The target is riboflavin synthase.

Target sequence: MIKVGICDTTFARYDMGGAAIDEIKKHATGIKIIRRTVPGIKDLPVACKKLIEEEGCEMVMALGMPGPEEKDKVCAHEASTGLIQAQLMTNTHILEVFVHEDEEDDPEDLKVLADNRAREHAQNLIMMLFRPERLTRDAGMGMREGKPDVGPL

Starting minibinder sequence: MEYTPEERHLVHSFAFFEMSPEEIEQLFAAVRAGNLEEARRFIRALDIKPRFREAYLRAIERLVERARRAQ

Predicted complex (target, then binder):
Amino acid sequence: MIKVGICDTTFARYDMGGAAIDEIKKHATGIKIIRRTVPGIKDLPVACKKLIEEEGCEMVMALGMPGPEEKDKVCAHEASTGLIQAQLMTNTHILEVFVHEDEEDDPEDLKVLADNRAREHAQNLIMMLFRPERLTRDAGMGMREGKPDVGPL
Amino acid sequence: MEYTPEERHLVHSFAFFEMSPEEIEQLFAAVRAGNLEEARRFIRALDIKPRFREAYLRAIERLVERARRAQ
Repeated sequence: MIKVGICDTTFARYDMGGAAIDEIKKHATGIKIIRRTVPGIKDLPVACKKLIEEEGCEMVMALGMPGPEEKDKVCAHEASTGLIQAQLMTNTHILEVFVHEDEEDDPEDLKVLADNRAREHAQNLIMMLFRPERLTRDAGMGMREGKPDVGPL
Repeated sequence: MEYTPEERHLVHSFAFFEMSPEEIEQLFAAVRAGNLEEARRFIRALDIKPRFREAYLRAIERLVERARRAQ
């Protein structure tokens, strides 16, 4: 069993962690999911580090939905910096999946966006974990998440 | 070819790892014929890191065993 960590927040207004888990289980077998939920995105770096160091997760997804105001975007940047630090400290990938509340005005569109982004990053997690050499074959091809690939220059 | 729910889960994974529909059909034809060596050949050719093939090998081996018992 290969351990994968899923860390999400109660602040998020959509179950992005559930979407990510469903997508991983849909595409792969032999993975054990260890999920942790924290109050907010600034709590994610420590929780992800613990999933790696204490639970032995080989890769982690950190999912959140930061608020729409400028202070929330600053908070998201702080959380992102902390997640980068946690990766370097543990020599382990933590895939950040943030959807800001103002990315879509319509709540149903925001829900669809959050679900899609969580699932696309879950697919990336599987590719990074199972098929790192396959990613190298796509180097320089302008691959995009959630949008059509733009191709090489 | 029609797949059981258990088989469909594996078919979905193999398609995700870019096994062709033709190869997937050949794999499950081998499984249903009880041909373990041929079934293993398809799994060992999956373009994923070798240590992750083990879970798929065990799953395919269980299906081959089931097919052999039904013969």

Every structure here is a computed model, and every effect on binding is predicted by scoring those models rather than measured.

S13P+F52Y scores far below the starting design, which serves as the first template. In that design, binder S13 in helix 1 hydrogen-bonds to the backbone of target H27, while binder F52 in helix 4 rests against target I2, L129 and F130. The variant cannot be placed on the target with confidence. Proline removes a hydroxyl and tends to disrupt a helix, and tyrosine brings a polar group to a nonpolar patch, so either mutation could be responsible.

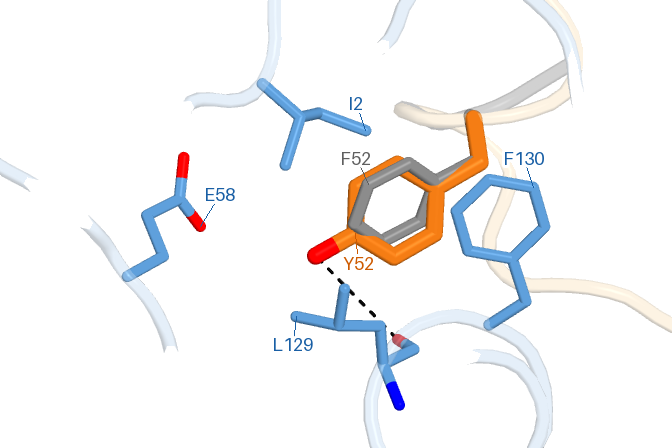
F52Y beside target I2, E58, L129 and F130, with the old side chain in gray, the new one in orange and target residues in blue. Dashes in these pictures mark polar contacts in a single prediction; a bond that most other predictions lack is treated as absent in the text.

E18Q+Y56E is expected to be a much weaker binder than the template, and its binding mode is uncertain. Binder E18, in a loop, forms salt bridges with target R131 and R134, which a neutral glutamine cannot do. Binder Y56 in helix 4 lies against target T29 and F130 and hydrogen-bonds to the T29 backbone. Glutamate probably replaces that ring poorly, though the two effects cannot be separated.

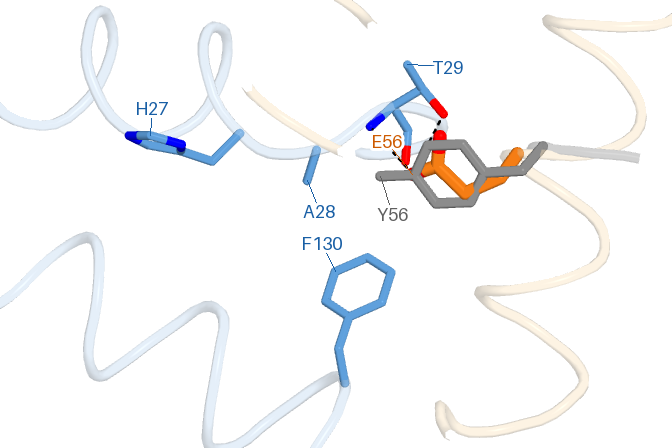
Y56E with target H27, A28, T29 and F130.

H12V+F17L scores above the template. Both positions are in helix 1. Binder H12 only grazes target K26 and H27, whereas valine settles against K26, plausibly along the nonpolar part of the lysine. Binder F17 packs against target I126, F130 and R131, but the smaller leucine just brushes the latter two, and binder D47 also stops packing against R131. The gain may come from the valine or from relieved crowding at position 17. Both mutations go forward in the new template.

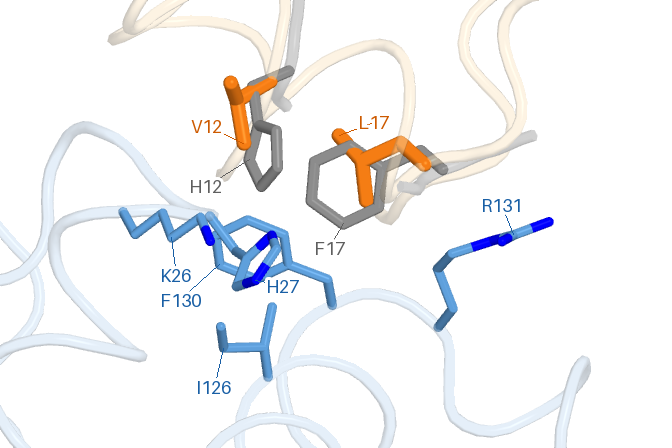
H12V and F17L among target K26, H27, I126, F130 and R131.

With E18G+K49A, the design scores far below the template. No reliable complex emerges. Glycine removes the carboxylate that pairs with target R131 and R134, and alanine removes most of binder K49, a loop residue that lies across target F130 and P132. Trimming both loops at once probably leaves too little to hold this stretch of the target.

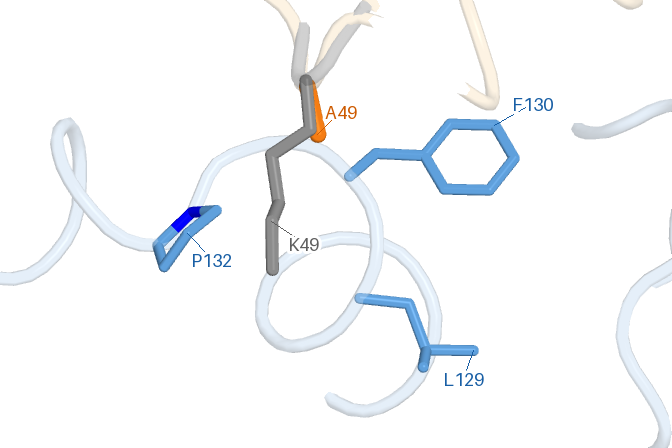
K49A next to target L129, F130 and P132.

S13Q+E18G is expected to bind more weakly than the template. Glutamine reaches farther than serine, trading the hydrogen bond to target H27 for packing against K26, H27 and A28 and hydrogen bonds to the backbone and side chain of T29. Binder L17 gains contact with target F130 and R131, while binder V12 leaves target K26. G18 makes no lasting contact, so the lost salt bridges may outweigh whatever the glutamine adds.

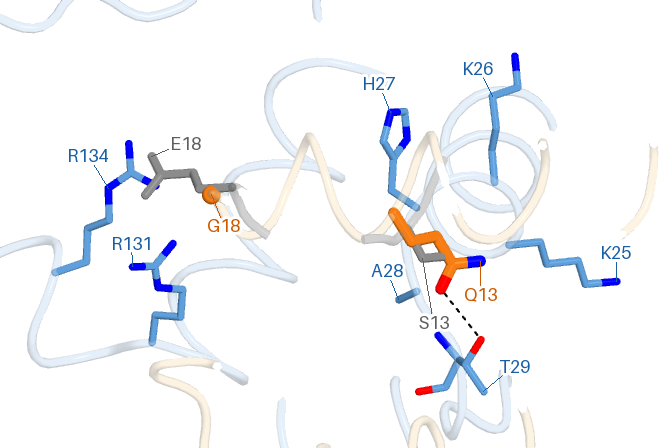
S13Q and E18G with target K25 through T29, R131 and R134.

L17Y+F52W scores far below the template and yields no dependable placement. Binder L17 sits at the edge of target F130 and R131, and binder F52 already meets target I2, L129 and F130. Both replacements are larger and carry a polar group, so crowding around F130 is a reasonable guess, without singling out either mutation.

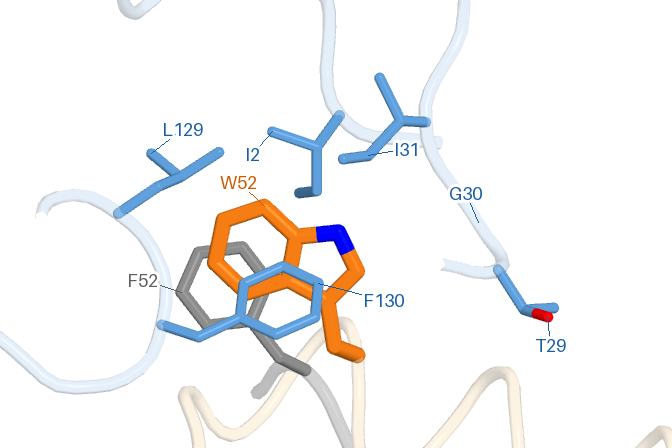
F52W laid onto the template's pose, near target I2, T29, G30, I31, L129 and F130.

A much weaker binder is also expected from L17E+K49M. The model finds no convincing arrangement, so only the old contacts offer clues. Glutamate could in principle pair with target R131, but it also puts a charge beside the ring of target F130. Methionine keeps a long side chain for target F130 and P132 but loses the lysine's polar tip. Either change may be costly.

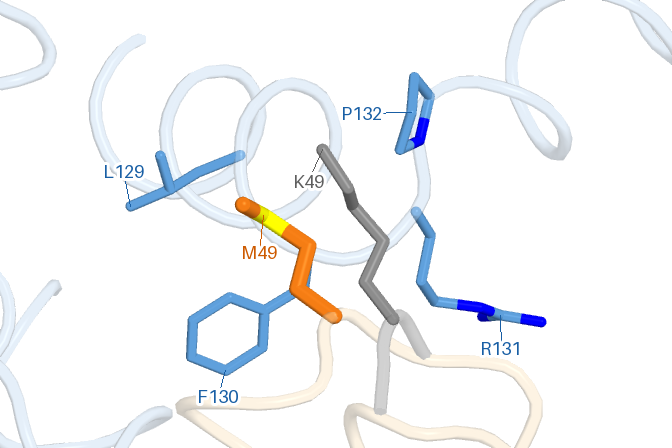
K49M superimposed on the template's pose, with target L129, F130, R131 and P132.

K49A alone scores below the template. The main-chain hydrogen bond to target F130 survives, but side-chain packing against F130 and P132 disappears, which likely accounts for the drop. Elsewhere, binder D47 loses its salt bridge to target R131, and binder L17 and R51 gain contacts. The penalty is milder than for E18G+K49A, suggesting that E18 makes a contribution of its own.

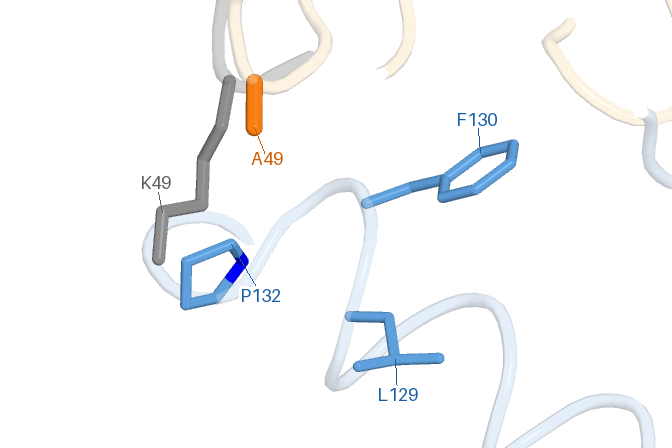
K49A facing target L129, F130 and P132.

A59V scores far below the template. Neither alanine nor valine at this helix 4 position keeps in contact with the target, so the effect appears indirect. Binder A55, a turn away, loses its packing against target T29, while binder L17 gains packing against target F130. A branched side chain may disturb how helix 4 sits, but the contacts hardly explain so large a drop.

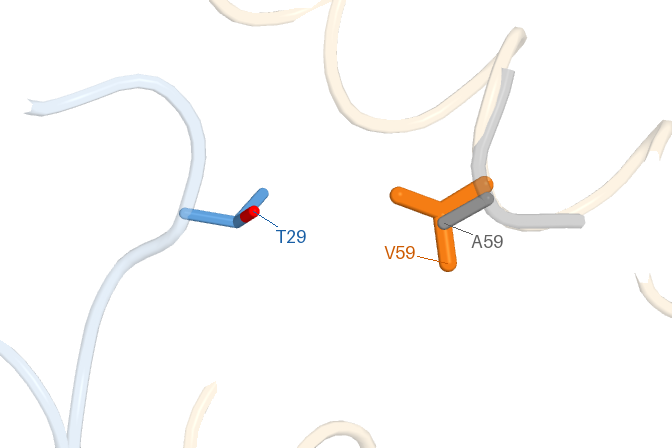
A59V shown with target T29.

A55N+Y56H is expected to be a far weaker binder, with no trustworthy model of the complex. In the template, these helix 4 neighbors both cover target T29, and Y56 also reaches the T29 backbone and target F130. Asparagine is bulkier and less helix-friendly than alanine, while histidine is shorter than tyrosine, so together they probably spoil a close fit.

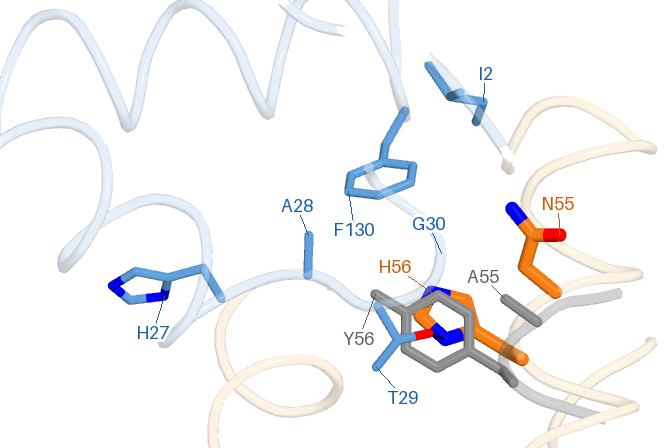
A55N and Y56H near target I2, H27, A28, T29, G30 and F130.

The single mutation A55V also scores far below the template. Valine still packs against target T29, as alanine does. Around target R131, binder L17 gains packing and a backbone hydrogen bond while binder D47 loses its salt bridge. These shifts do not clearly account for the result; possibly helix 4 needs a very small side chain here to sit comfortably over T29.

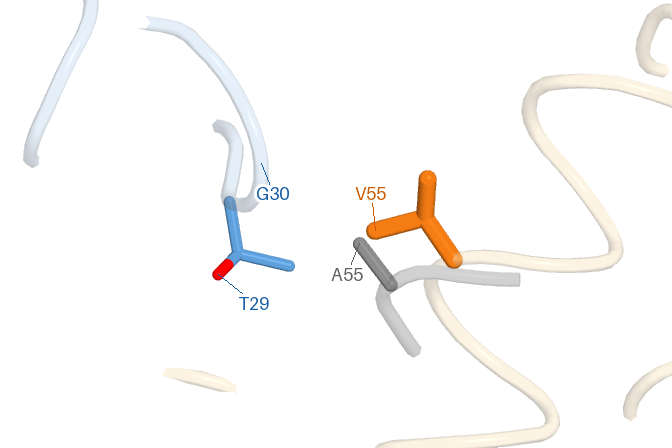
A55V beside target T29 and G30.

For F16K+Y56R, predicted binding is much weaker, and the binder's position is unresolved. Binder F16 in helix 1 normally nestles among target H27, Q123, I126 and M127, and binder Y56 spans target T29 and F130. Both rings become flexible, positively charged chains, which probably suit neither these largely nonpolar contacts nor a surface already rich in lysine and arginine.

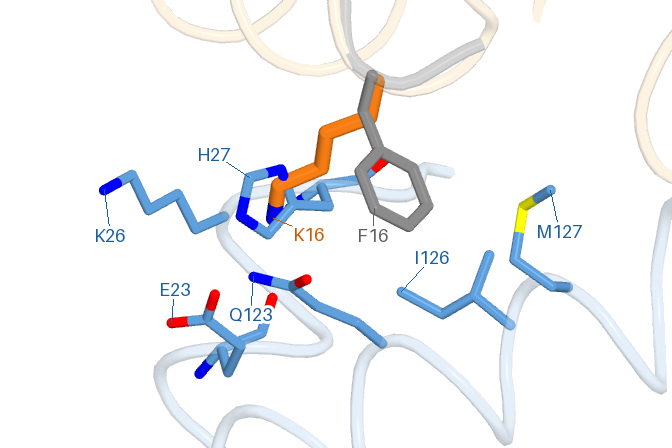
F16K placed on the template's pose, among target E23, K26, H27, Q123, I126 and M127.

F52M scores far below the template. Methionine keeps contact with target I2 and F130 but misses L129. Binder K49 picks up that leucine, binder R51 meets target I2, and target R137 switches its salt bridge from binder D47 to E18. Since methionine is also nonpolar, the patch seems to need the shape of the phenyl ring, a reading consistent with the tyrosine and tryptophan variants.

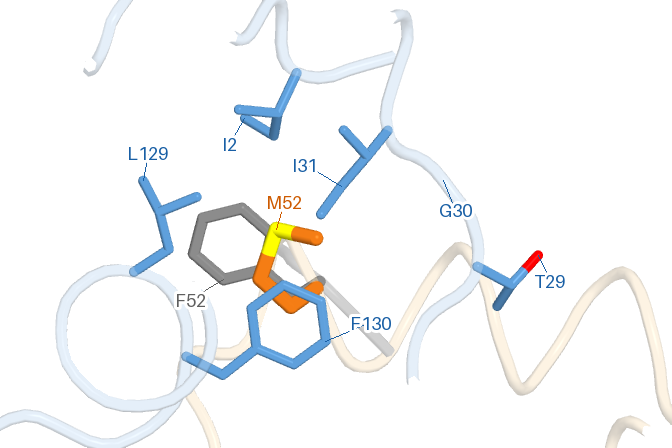
F52M with target I2, T29, G30, I31, L129 and F130.

V11A+S13Q scores about level with the template, which stays as it is. Binder position 11 in helix 1 has no persistent target contact with either side chain. Q13 again packs along target K26, H27 and A28 and hydrogen-bonds to T29. Binder L17 and R51 gain contacts, but binder D47 loses its salt bridges to target R131 and R137, so gains and losses may cancel.

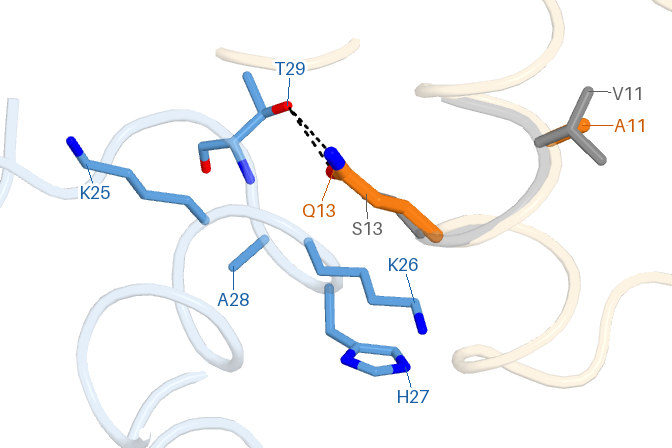
V11A and S13Q shown with target K25 through T29.

H9Q+S13Q is expected to be a stronger binder and becomes the template. Binder H9 in helix 1 hydrogen-bonds to the backbone of target K25 and leans on K26; Q9 only skims them, and binder V12 also loses K26. Q13, however, hydrogen-bonds to the backbone of target K25, A28 and T29 and to the T29 side chain, while packing against K26, H27 and A28. Because S13Q brings no net gain in its other pairings, its value seems to depend on context, and H9Q is not tested alone.

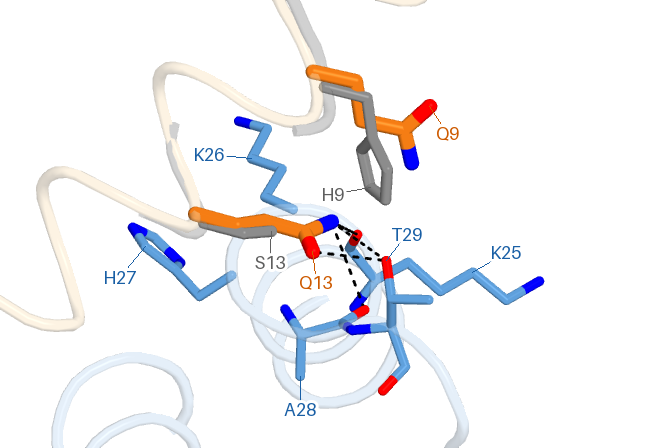
H9Q and S13Q along target K25, K26, H27, A28 and T29.

K49Q scores above this new template and is carried forward. Glutamine preserves the main-chain hydrogen bond to target F130 and the packing against P132, and adds a hydrogen bond to the backbone of target L129. That bond, and perhaps the removal of a positive charge near the target's arginines, could explain the gain. Binder V12 regains target K26 and the binder L17 backbone bonds to target R131, although R131 loses its salt bridge with binder D47 and its packing with binder I48.

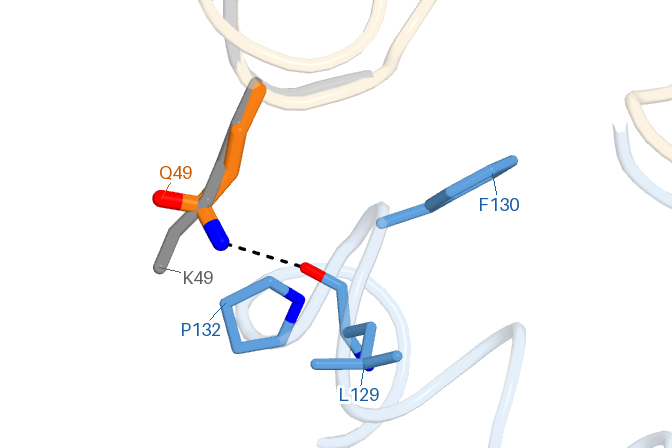
K49Q alongside target L129, F130 and P132.

Q13H is expected to be a weaker binder than the template. There, binder Q13 hydrogen-bonds to the backbone of target K26 and T29 and to the T29 side chain. Histidine bonds to the backbone of target K25 and K26 and only packs against T29, which also loses contact with binder A55. The flexible amide appears better suited to the polar groups of T29 than the rigid ring.

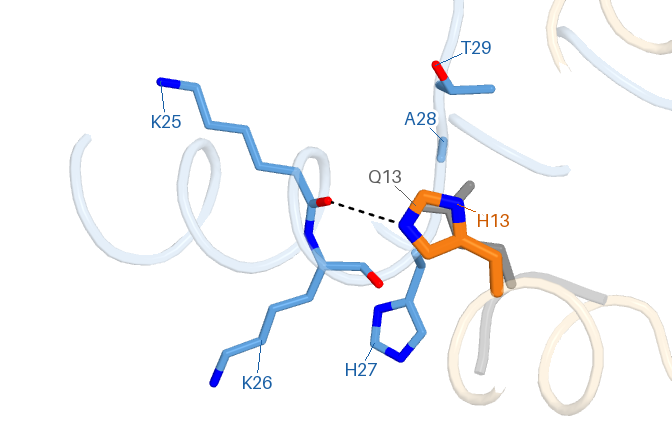
Q13H beside target K25 through T29.

The best design overall carries H9Q+H12V+S13Q+F17L+K49Q. It scores far above the starting design, and its interface is modelled with confidence.

Final sequence: MEYTPEERQLVVQFAFLEMSPEEIEQLFAAVRAGNLEEARRFIRALDIQPRFREAYLRAIERLVERARRAQ

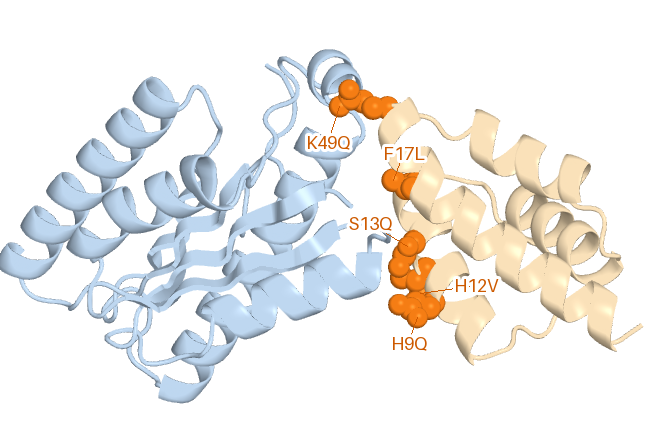
The final complex, with the target in pale blue, the binder in pale orange and side chains that differ from the start as orange spheres.

The predictions favor a binder that covers the target's nonpolar surface with aromatic rings: F16 against target H27, Q123, I126 and M127, F52 against target I2, L129 and F130, and Y56 against target T29 and F130. The evidence is firmest for phenylalanine at 52, since F16 and Y56 change only in paired mutations. Binder L17 and I48 complete the packing around target F130, and binder V12 rests on target K26.

Around that core, the models favor amides that reach the target's backbone, with Q13 (in the company of Q9) at target K26 and T29, and Q49 at target L129. They also favor keeping E18 opposite target R131 and R134. Binder D47 pairs with target R137 and binder R51 with target E58, though neither is tested directly. Binder positions 55 and 59 are best left as alanine, since even valine carries a large predicted penalty at either. The changes to avoid are added bulk at those two sites, reshaping the ring at 52 and cutting back the side chain at 49, and probably also proline in helix 1, loss of the acid at 18 and charges in place of the aromatic rings.